Substitutions in a minibinder against a Metanogen output domain-containing protein

The target is a Metanogen output domain-containing protein from Lachnospiraceae.

Target sequence: MDEMGNWLEDLLGEISSNENQEICQGLLKKCGGHCAERNALPGMEGLKEELAGVERMEEIARIISRHTGAECVPEEDGFLLTYNRGKGCDCSIVRAGYVHSPVFCNCTLGFHQKIWSTIFERPVRVELVETFLRGGNCCSQKVFIK

Starting binder: MTKQERSKAEAMKKAKSPSLKHLVDAIFTLRVRAAKRLKESGTKEEIALQKMLADDIWTELIRLLAQ

Predicted starting complex, target first:
Amino acid sequence: MDEMGNWLEDLLGEISSNENQEICQGLLKKCGGHCAERNALPGMEGLKEELAGVERMEEIARIISRHTGAECVPEEDGFLLTYNRGKGCDCSIVRAGYVHSPVFCNCTLGFHQKIWSTIFERPVRVELVETFLRGGNCCSQKVFIK
Amino acid sequence: MTKQERSKAEAMKKAKSPSLKHLVDAIFTLRVRAAKRLKESGTKEEIALQKMLADDIWTELIRLLAQ
């Protein structure tokens, strides 16, 4: 019996069915932000330093692609990141098989919002374009920095 | 009353709608259940995941309700 996976899916079921979706989804986004602070941002100071003072979206995208290994396409007001094509979700909780519910992708959303708002030192908007939990074949998101 | 039960009772007072009260109860109950099971038989990795997910969600719910 996978007790942790059962408890997490019970919680995600409650969140999915709750009438207060903005609140419930916001809780997951905050959780993702904490995950980013613990597990991602400590290794990204070099990226933040390389991006300091860089204003052209083409150069920003190139630097991000080099640092992350992801496909990074510049757009007018931000960039589109795509990674893990054919490889599965990057989240260790999802890879461990604890979570299957697509509502959990709000955690991924919050993760990326925290990363990029910290890197660019301002609020950013992130839109998830494709995820494995939603039946996709890659992880991709648009990040709006302008 | 335990410290955990007082925390739940305080959150219940601040949850203004039946839907929010149900959420408080569900999160608290699942968090307590998970912690008990993990204390008895959890691996280090399972305990870390419970802390990251269940405890973080409870903390943020309490923060939200305090607004």
């Amino acid at each position: 019996m996978d007790e942790m996976g059962n408890w997490l899916e019970d919680l995600l079921g409650e969140i999915s069915s709750n009438e207060n979706q903005e609140i419930c989804q916001g809780l997951l986004k905050k959780c993702g932000g904490h995950c980013a602070e613990r597990n991602a941002l400590p290794g990204m100071e070099g990226l933040k330093e390389e991006l300091a003072g860089v204003e052209r979206m083409e150069e920003i995208a190139r630097i991000i692609s080099r640092h992350t290994g992801a496909e990074c396409v510049p757009e007018e007001d931000g960039f589109l990141l795509t990674y893990n094509r054919g490889k599965g979700c990057d989240c260790s909780i999802v890879r461990a098989g604890y979570v299957h519910s697509p509502v959990f992708c709000n955690c991924t959303l919050g993760f990326h919002q925290k990363i990029w708002s910290t890197i660019f030192e301002r609020p950013v908007r992130v839109e998830l374009v494709e995820t494995f939990l939603r039946g996709g074949n890659c992880c991709s998101q648009k990040v709006f920095i302008k | 009353m335990t410290k955990q039960e007082r925390s739940k009772a305080e959150a219940m007072k601040k949850a203004k709608s039946p839907s929010l009260k149900h959420l408080v109860d569900a999160i608290f109950t699942l968090r307590v259940r998970a912690a008990k099971r993990l204390k008895e038989s959890g691996t280090k990795e399972e305990i870390a995941l419970q802390k990251m997910l269940a405890d973080d969600i409870w903390t943020e719910l309490i923060r939200l309700l305090a607004q």

All structures and binding outcomes here are computational predictions, not assay results.

1. L20F/R37K is superior to the starting binder by the score. Phe20 lies against target Asn20 and Ile23, as leucine did. Lys37 gives up arginine's salt bridge to target Glu3 but packs against both Glu3 and Trp7. Binder Ala26 also reaches target Leu11, while the hydrogen bond from binder His22 to target Glu14 disappears. Added nonpolar contact may outweigh the polar losses, though neither substitution can be credited alone. This mutant becomes the current lead.

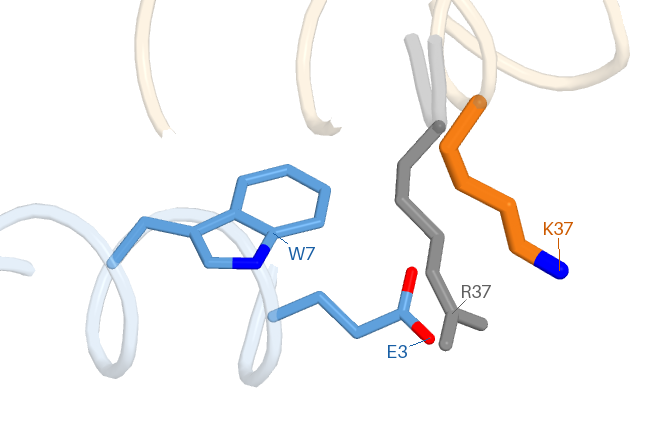
R37K beside target Glu3 and Trp7, with the old side chain in gray, the new one in orange and target residues in blue. Dashes in these pictures mark polar contacts in a single prediction; some don't hold up in repeat predictions, and the text doesn't count them.

2. With E60D, predicted affinity increases. In the current lead, Glu60 on helix 3 rests against target Leu27 and Lys30. Aspartate keeps Lys30, packs on target His34 and hydrogen bonds to it, and binder Leu64 settles against target Leu27 and Lys30. Glutamate made that hydrogen bond in the starting binder, so the shorter side chain may simply hold the same charge in place more reliably. Asp60 is carried forward.

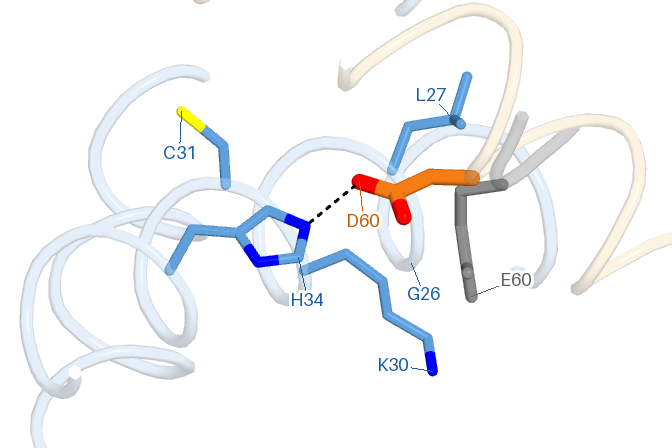
E60D with target Gly26, Leu27, Lys30, Cys31 and His34.

3. L61M is predicted to destabilize the complex severely. Leu61 packs against target Leu27, whereas the methionine mutant cannot be placed on the target with confidence, leaving no new contacts to interpret. Branched leucine may fit this hydrophobic spot better than a flexible, linear side chain. The current lead stands.

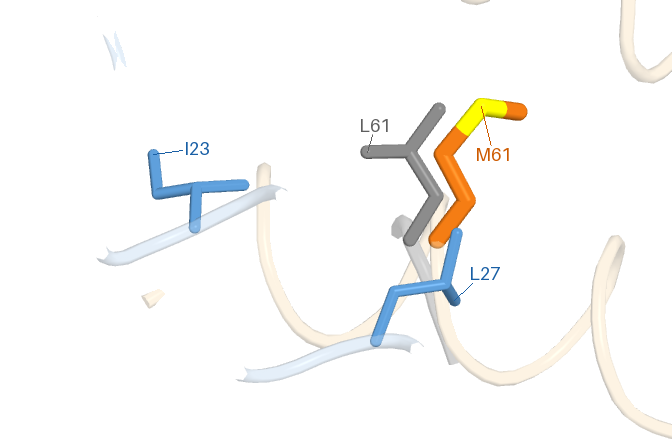
L61M near target Ile23 and Leu27.

4. L38M/L49N is far inferior by the score and is dropped. Leu38 only grazes target Met4, but Leu49 covers a nonpolar patch formed by target Met4, Ile93 and Tyr98. Neither replacement keeps a consistent contact. Short, polar asparagine is a poor chemical match for that patch and is the likelier cause, although the two changes are not separated.

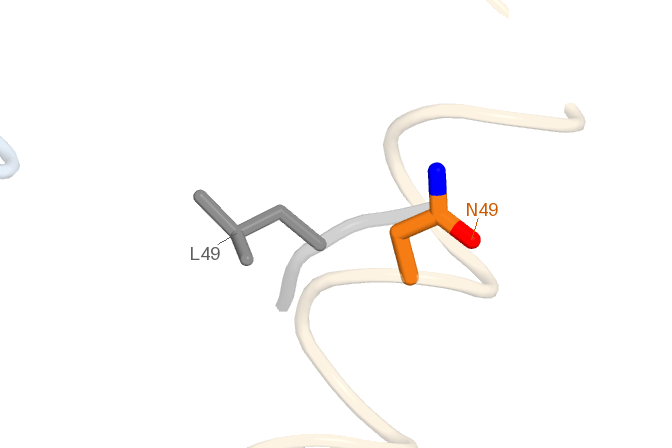
L49N, with the old binder overlaid on the new pose and no target residue near enough to draw.

5. Predicted affinity decreases sharply with F20Y, so the current lead keeps phenylalanine. Both rings contact target Asn20 and Ile23. Nearby, binder Ser19 moves its backbone hydrogen bond from target Asn18 to Asn20. Further away, binder Ala26 leaves target Leu11, and binder Lys51 approaches the like-charged target Arg38. The added hydroxyl may disturb how the binder sits, but the local contacts do not explain so large a loss.

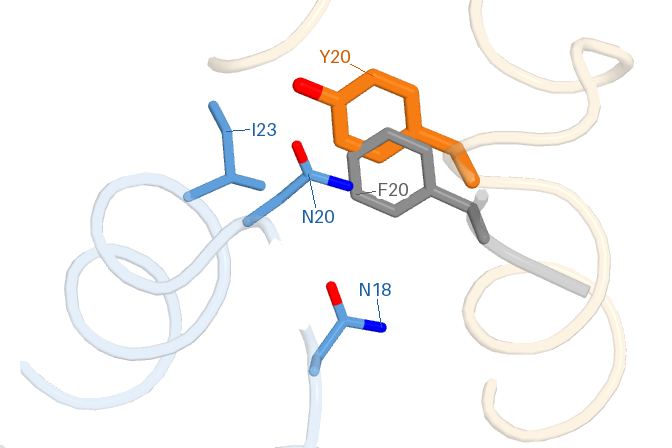
F20Y alongside target Asn18, Asn20 and Ile23.

6. F20L/K37R/S41N is predicted to stabilize the complex greatly and becomes the current lead. Two substitutions restore starting residues: Leu20 still meets target Asn20 and Ile23, and Arg37 packs on target Glu3 without lysine's Trp7 contact. Asn41, on helix 2, brushes Glu3, where serine had no lasting contact. Binder Ser19 gains a hydrogen bond to target Asn20, and binder His22 regains its bond to target Glu14. These polar contacts may contribute, but Asn41's light touch hardly explains the gain, and it is not tested alone.

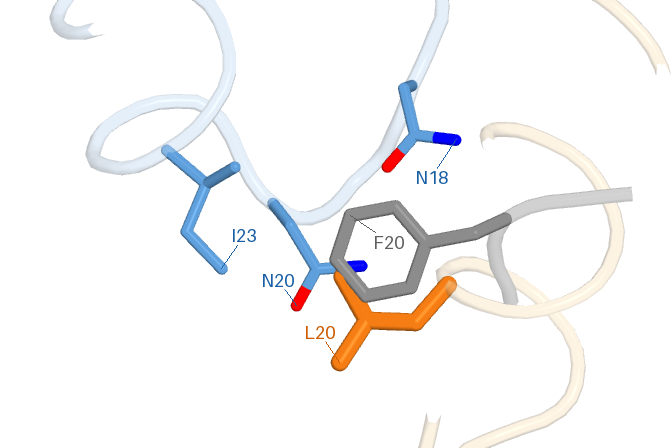
F20L alongside target Asn18, Asn20 and Ile23.

7. L38V/D60E/L64R produces a large decrease in predicted affinity and is not kept. Valine loses Leu38's contacts with target Glu3 and Met4. Glu60 returns to target Leu27 and Lys30, without the His34 hydrogen bond. Arg64 leaves leucine's place on Leu27 and Lys30 for target Ile23 and Gly26, and the binder shifts. The Glu60 behavior agrees with mutant 2, but losing either leucine could also matter.

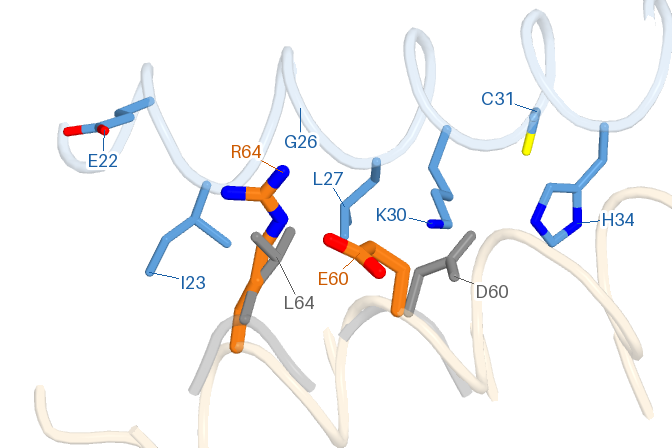
D60E and L64R with target residues including Ile23, Gly26, Leu27, Lys30 and His34.

8. By the score, Q50L/M52Q is far inferior, and the current lead is unchanged. Gln50 lies against target Met4 and Trp7; leucine keeps Met4 but trades Trp7 for target Leu8 and Ile93. Gln52 packs on target Arg38 as methionine did. The pose moves, taking binder Leu30 from target Asp10 toward Trp7 and Leu8. The new hydrophobic contacts seem to come at the expense of the original fit.

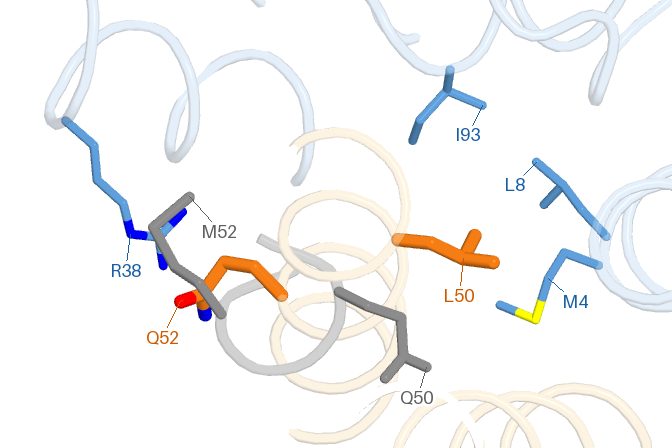
Q50L and M52Q with target Met4, Leu8, Arg38 and Ile93, the old binder overlaid on the new pose.

9. L20V/R33K/E46K is predicted to destabilize the complex strongly and is discarded. Val20 keeps leucine's partners. Lys33 only skims target Trp7 and Asp10, losing arginine's salt bridge to Asp10. Lys46 turns a like-charge encounter with target Asp2 into a salt bridge, but gives up glutamate's packing on target Met4 and hydrogen bond to target Tyr98. Fixing one charge clash apparently cannot pay for the combined losses.

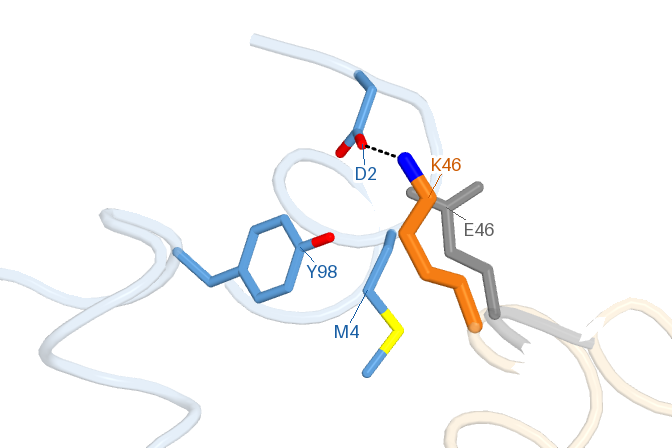
E46K near target Asp2, Met4 and Tyr98.

10. A54P lowers predicted affinity by a wide margin, so alanine stays. Ala54 sits against target Trp7, whereas Pro54 ends up by target His34 and Arg38 in a shifted pose. Binder His22 also loses its bond to target Glu14. Proline lacks the backbone NH needed for helical hydrogen bonding, so it probably distorts helix 3, which carries much of the interface.

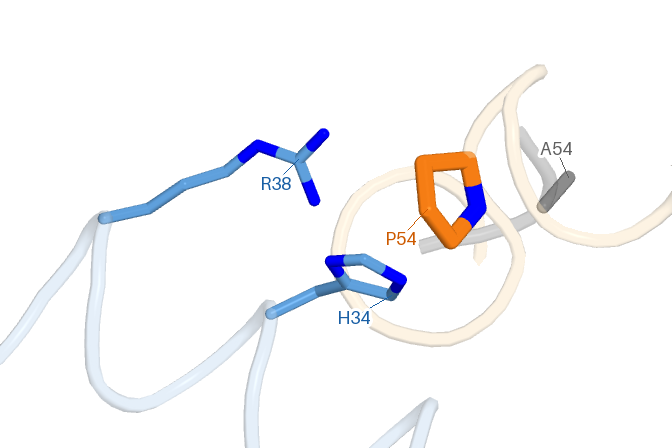
A54P with target His34 and Arg38, the old binder overlaid on the new pose.

11. E46K/Q50V is inferior by the score and is set aside. This time Lys46 forms no salt bridge and lies against target Ala96 and Tyr98. Val50 touches target Met4 and Tyr98 but loses glutamine's Trp7 contact. The binder moves much as in mutant 8, with its Leu30 again turning to target Trp7 and Leu8. That resemblance points toward position 50, though valine's weak helix preference or the lysine could contribute.

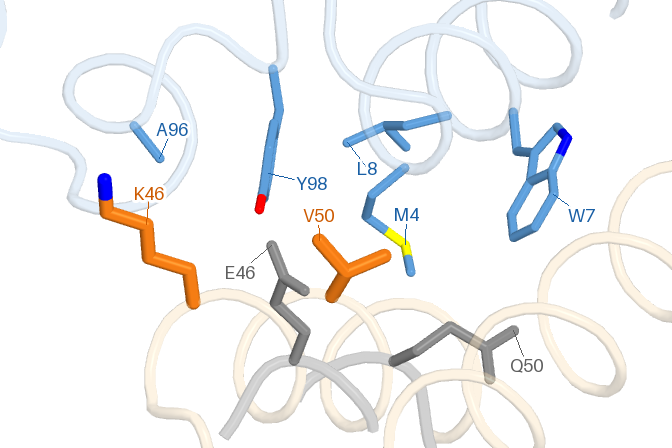
Q50V and E46K among target Met4, Trp7, Leu8, Ala96 and Tyr98.

12. Predicted affinity decreases steeply for E46L/M52F/D60E, which is not retained. Leu46 makes only faint contact with target Met4 and Tyr98 and cannot form glutamate's hydrogen bond. Phe52 leaves methionine's partner, target Arg38, for a hydrophobic cluster of target Leu28, Cys31, Ile93 and Phe104. Glu60 again loses target His34. The ring's new surroundings suit it chemically, but reaching them may require the shift seen here, which also takes binder His22 and Ala26 off target Glu14.

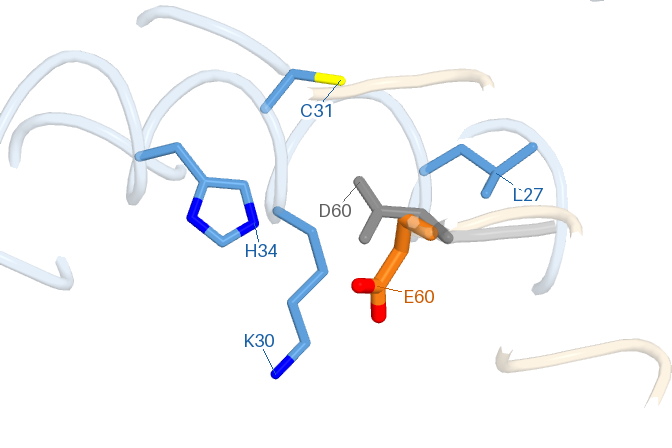
D60E with target Leu27, Lys30, Cys31 and His34.

13. Q50R is predicted to destabilize the complex substantially, and the current lead keeps glutamine. Arginine retains target Met4 but loses Trp7. Binder Ala34 also leaves Trp7, while binder Leu30 moves onto it from target Asp10. This single substitution shows that position 50 is sensitive on its own. A long, charged side chain probably fits poorly between these nonpolar target residues.

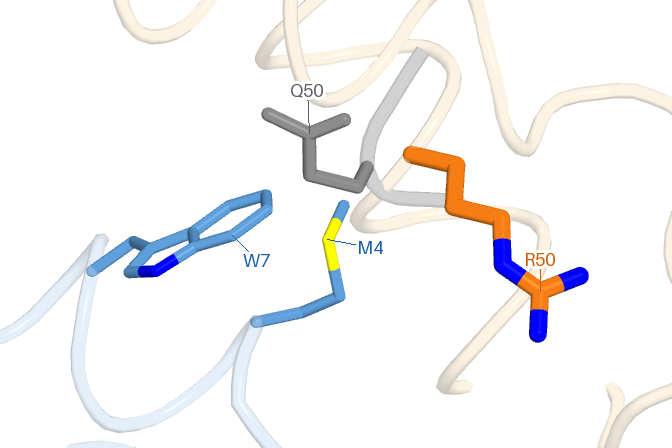
Q50R beside target Met4 and Trp7.

14. L30V/R37H/L64K comes out far inferior by the score and is dropped. Val30 exchanges leucine's contact with target Asp10 for target Trp7 and Leu11. His37 hydrogen bonds to target Glu3 and adds packing on Met4 and Trp7. Lys64 abandons target Leu27 and Lys30 for Ile23. As in mutant 7, a positive charge at binder position 64 may be unwelcome beside target Lys30, though neither mutant isolates it.

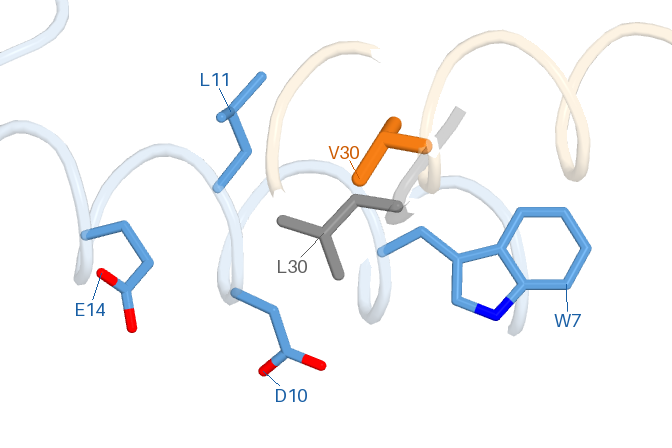
L30V with target Trp7, Asp10, Leu11 and Glu14.

15. R37F leaves predicted affinity essentially unchanged, and the current lead stays. Phenylalanine packs against target Glu3 just as arginine does. Arg37 has no salt bridge in the current lead, which may explain why its charge is dispensable. Binder Leu30 gains target Leu11, while binder Glu46 loses its hydrogen bond to target Tyr98, suggesting that this bond is not essential either.

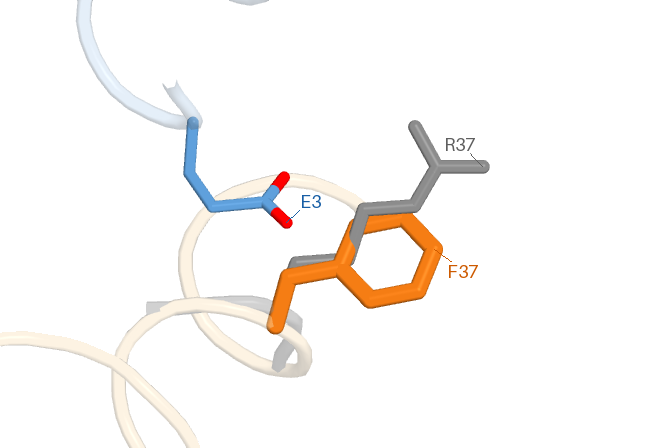
R37F next to target Glu3.

16. H22R/Q50F is about level by the score and does not replace the current lead. Arg22 loses histidine's hydrogen bond to target Glu14 and finds no regular partner. Phe50 lets go of target Met4 but keeps Trp7, unlike leucine, valine and arginine at this position. Binder Ile57 also gains Trp7. Staying on that tryptophan may be what position 50 needs, although the two substitutions could be offsetting each other.

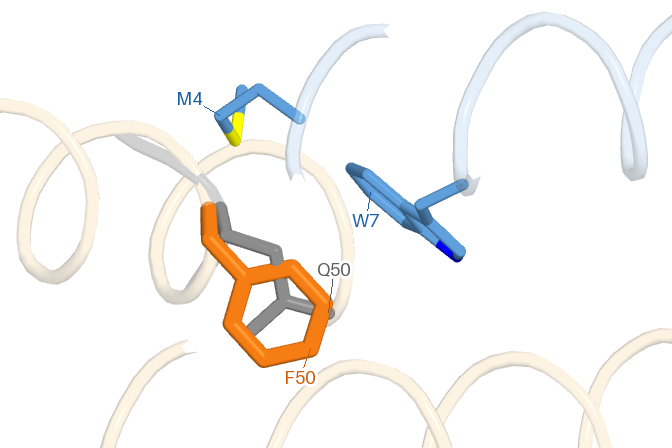
Q50F beside target Met4 and Trp7.

17. With A26H/R37G/I57W, predicted affinity decreases, and the mutant is not adopted. His26 hydrogen bonds to target Glu14, which alanine only touched, and packs on target Asp10 and Leu11. Trp57 trades isoleucine's contact with target Cys31 for target Leu8, Leu11, Ile15 and Leu27. Gly37 loses target Glu3, and binder Ala34 comes off Trp7. Glycine may weaken helix 2, or the larger residues may crowd the interface; the contacts do not settle which.

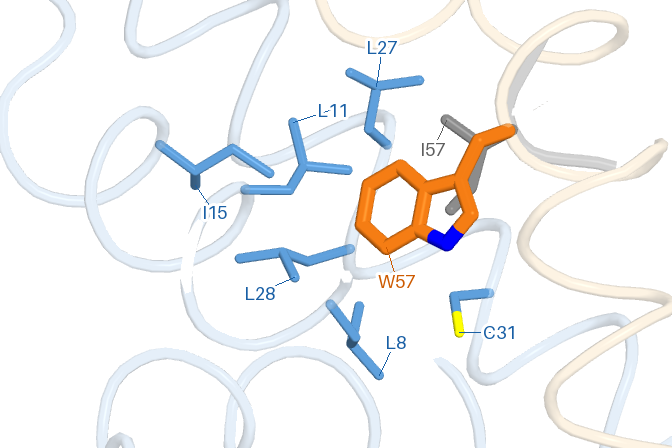
I57W among target Leu8, Leu11, Ile15, Leu27, Leu28 and Cys31.

The best design is mutant 6, which differs from the starting binder only by S41N/E60D. It is far superior to the start by the score, and its interface is modelled with confidence.

Final binder: MTKQERSKAEAMKKAKSPSLKHLVDAIFTLRVRAAKRLKENGTKEEIALQKMLADDIWTDLIRLLAQ

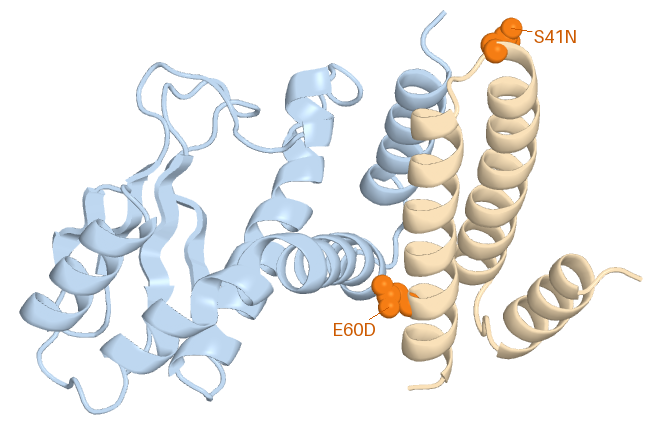
The final complex, with the target in pale blue, the binder in pale orange and side chains that differ from the start as orange spheres.

The predictions favor a binder that lays two intact helices along this target. On helix 3, they favor a short acid at position 60 for target His34, leucine at 61 for target Leu27, and helix-friendly alanine at 54 against target Trp7. Position 50 does best with a side chain that stays on Trp7, meaning glutamine or possibly phenylalanine. Binder Asp56 pairs with target Arg38 but is never varied.

Evidence from combined substitutions is weaker. It favors keeping binder Leu38 and Leu49 on target Met4, Leu64 on target Leu27 and Lys30, Leu30 and Arg33 at target Asp10, and Asn41 near target Glu3. Position 20 suits leucine or phenylalanine against target Asn20 and Ile23, while position 37 accepts either a basic or an aromatic side chain.

The predictions argue against tyrosine at binder position 20, arginine at 50, proline at 54, methionine at 61 and probably a positive charge at 64. They also give little reward for extra hydrophobic contacts that come with a shift in the binder's pose.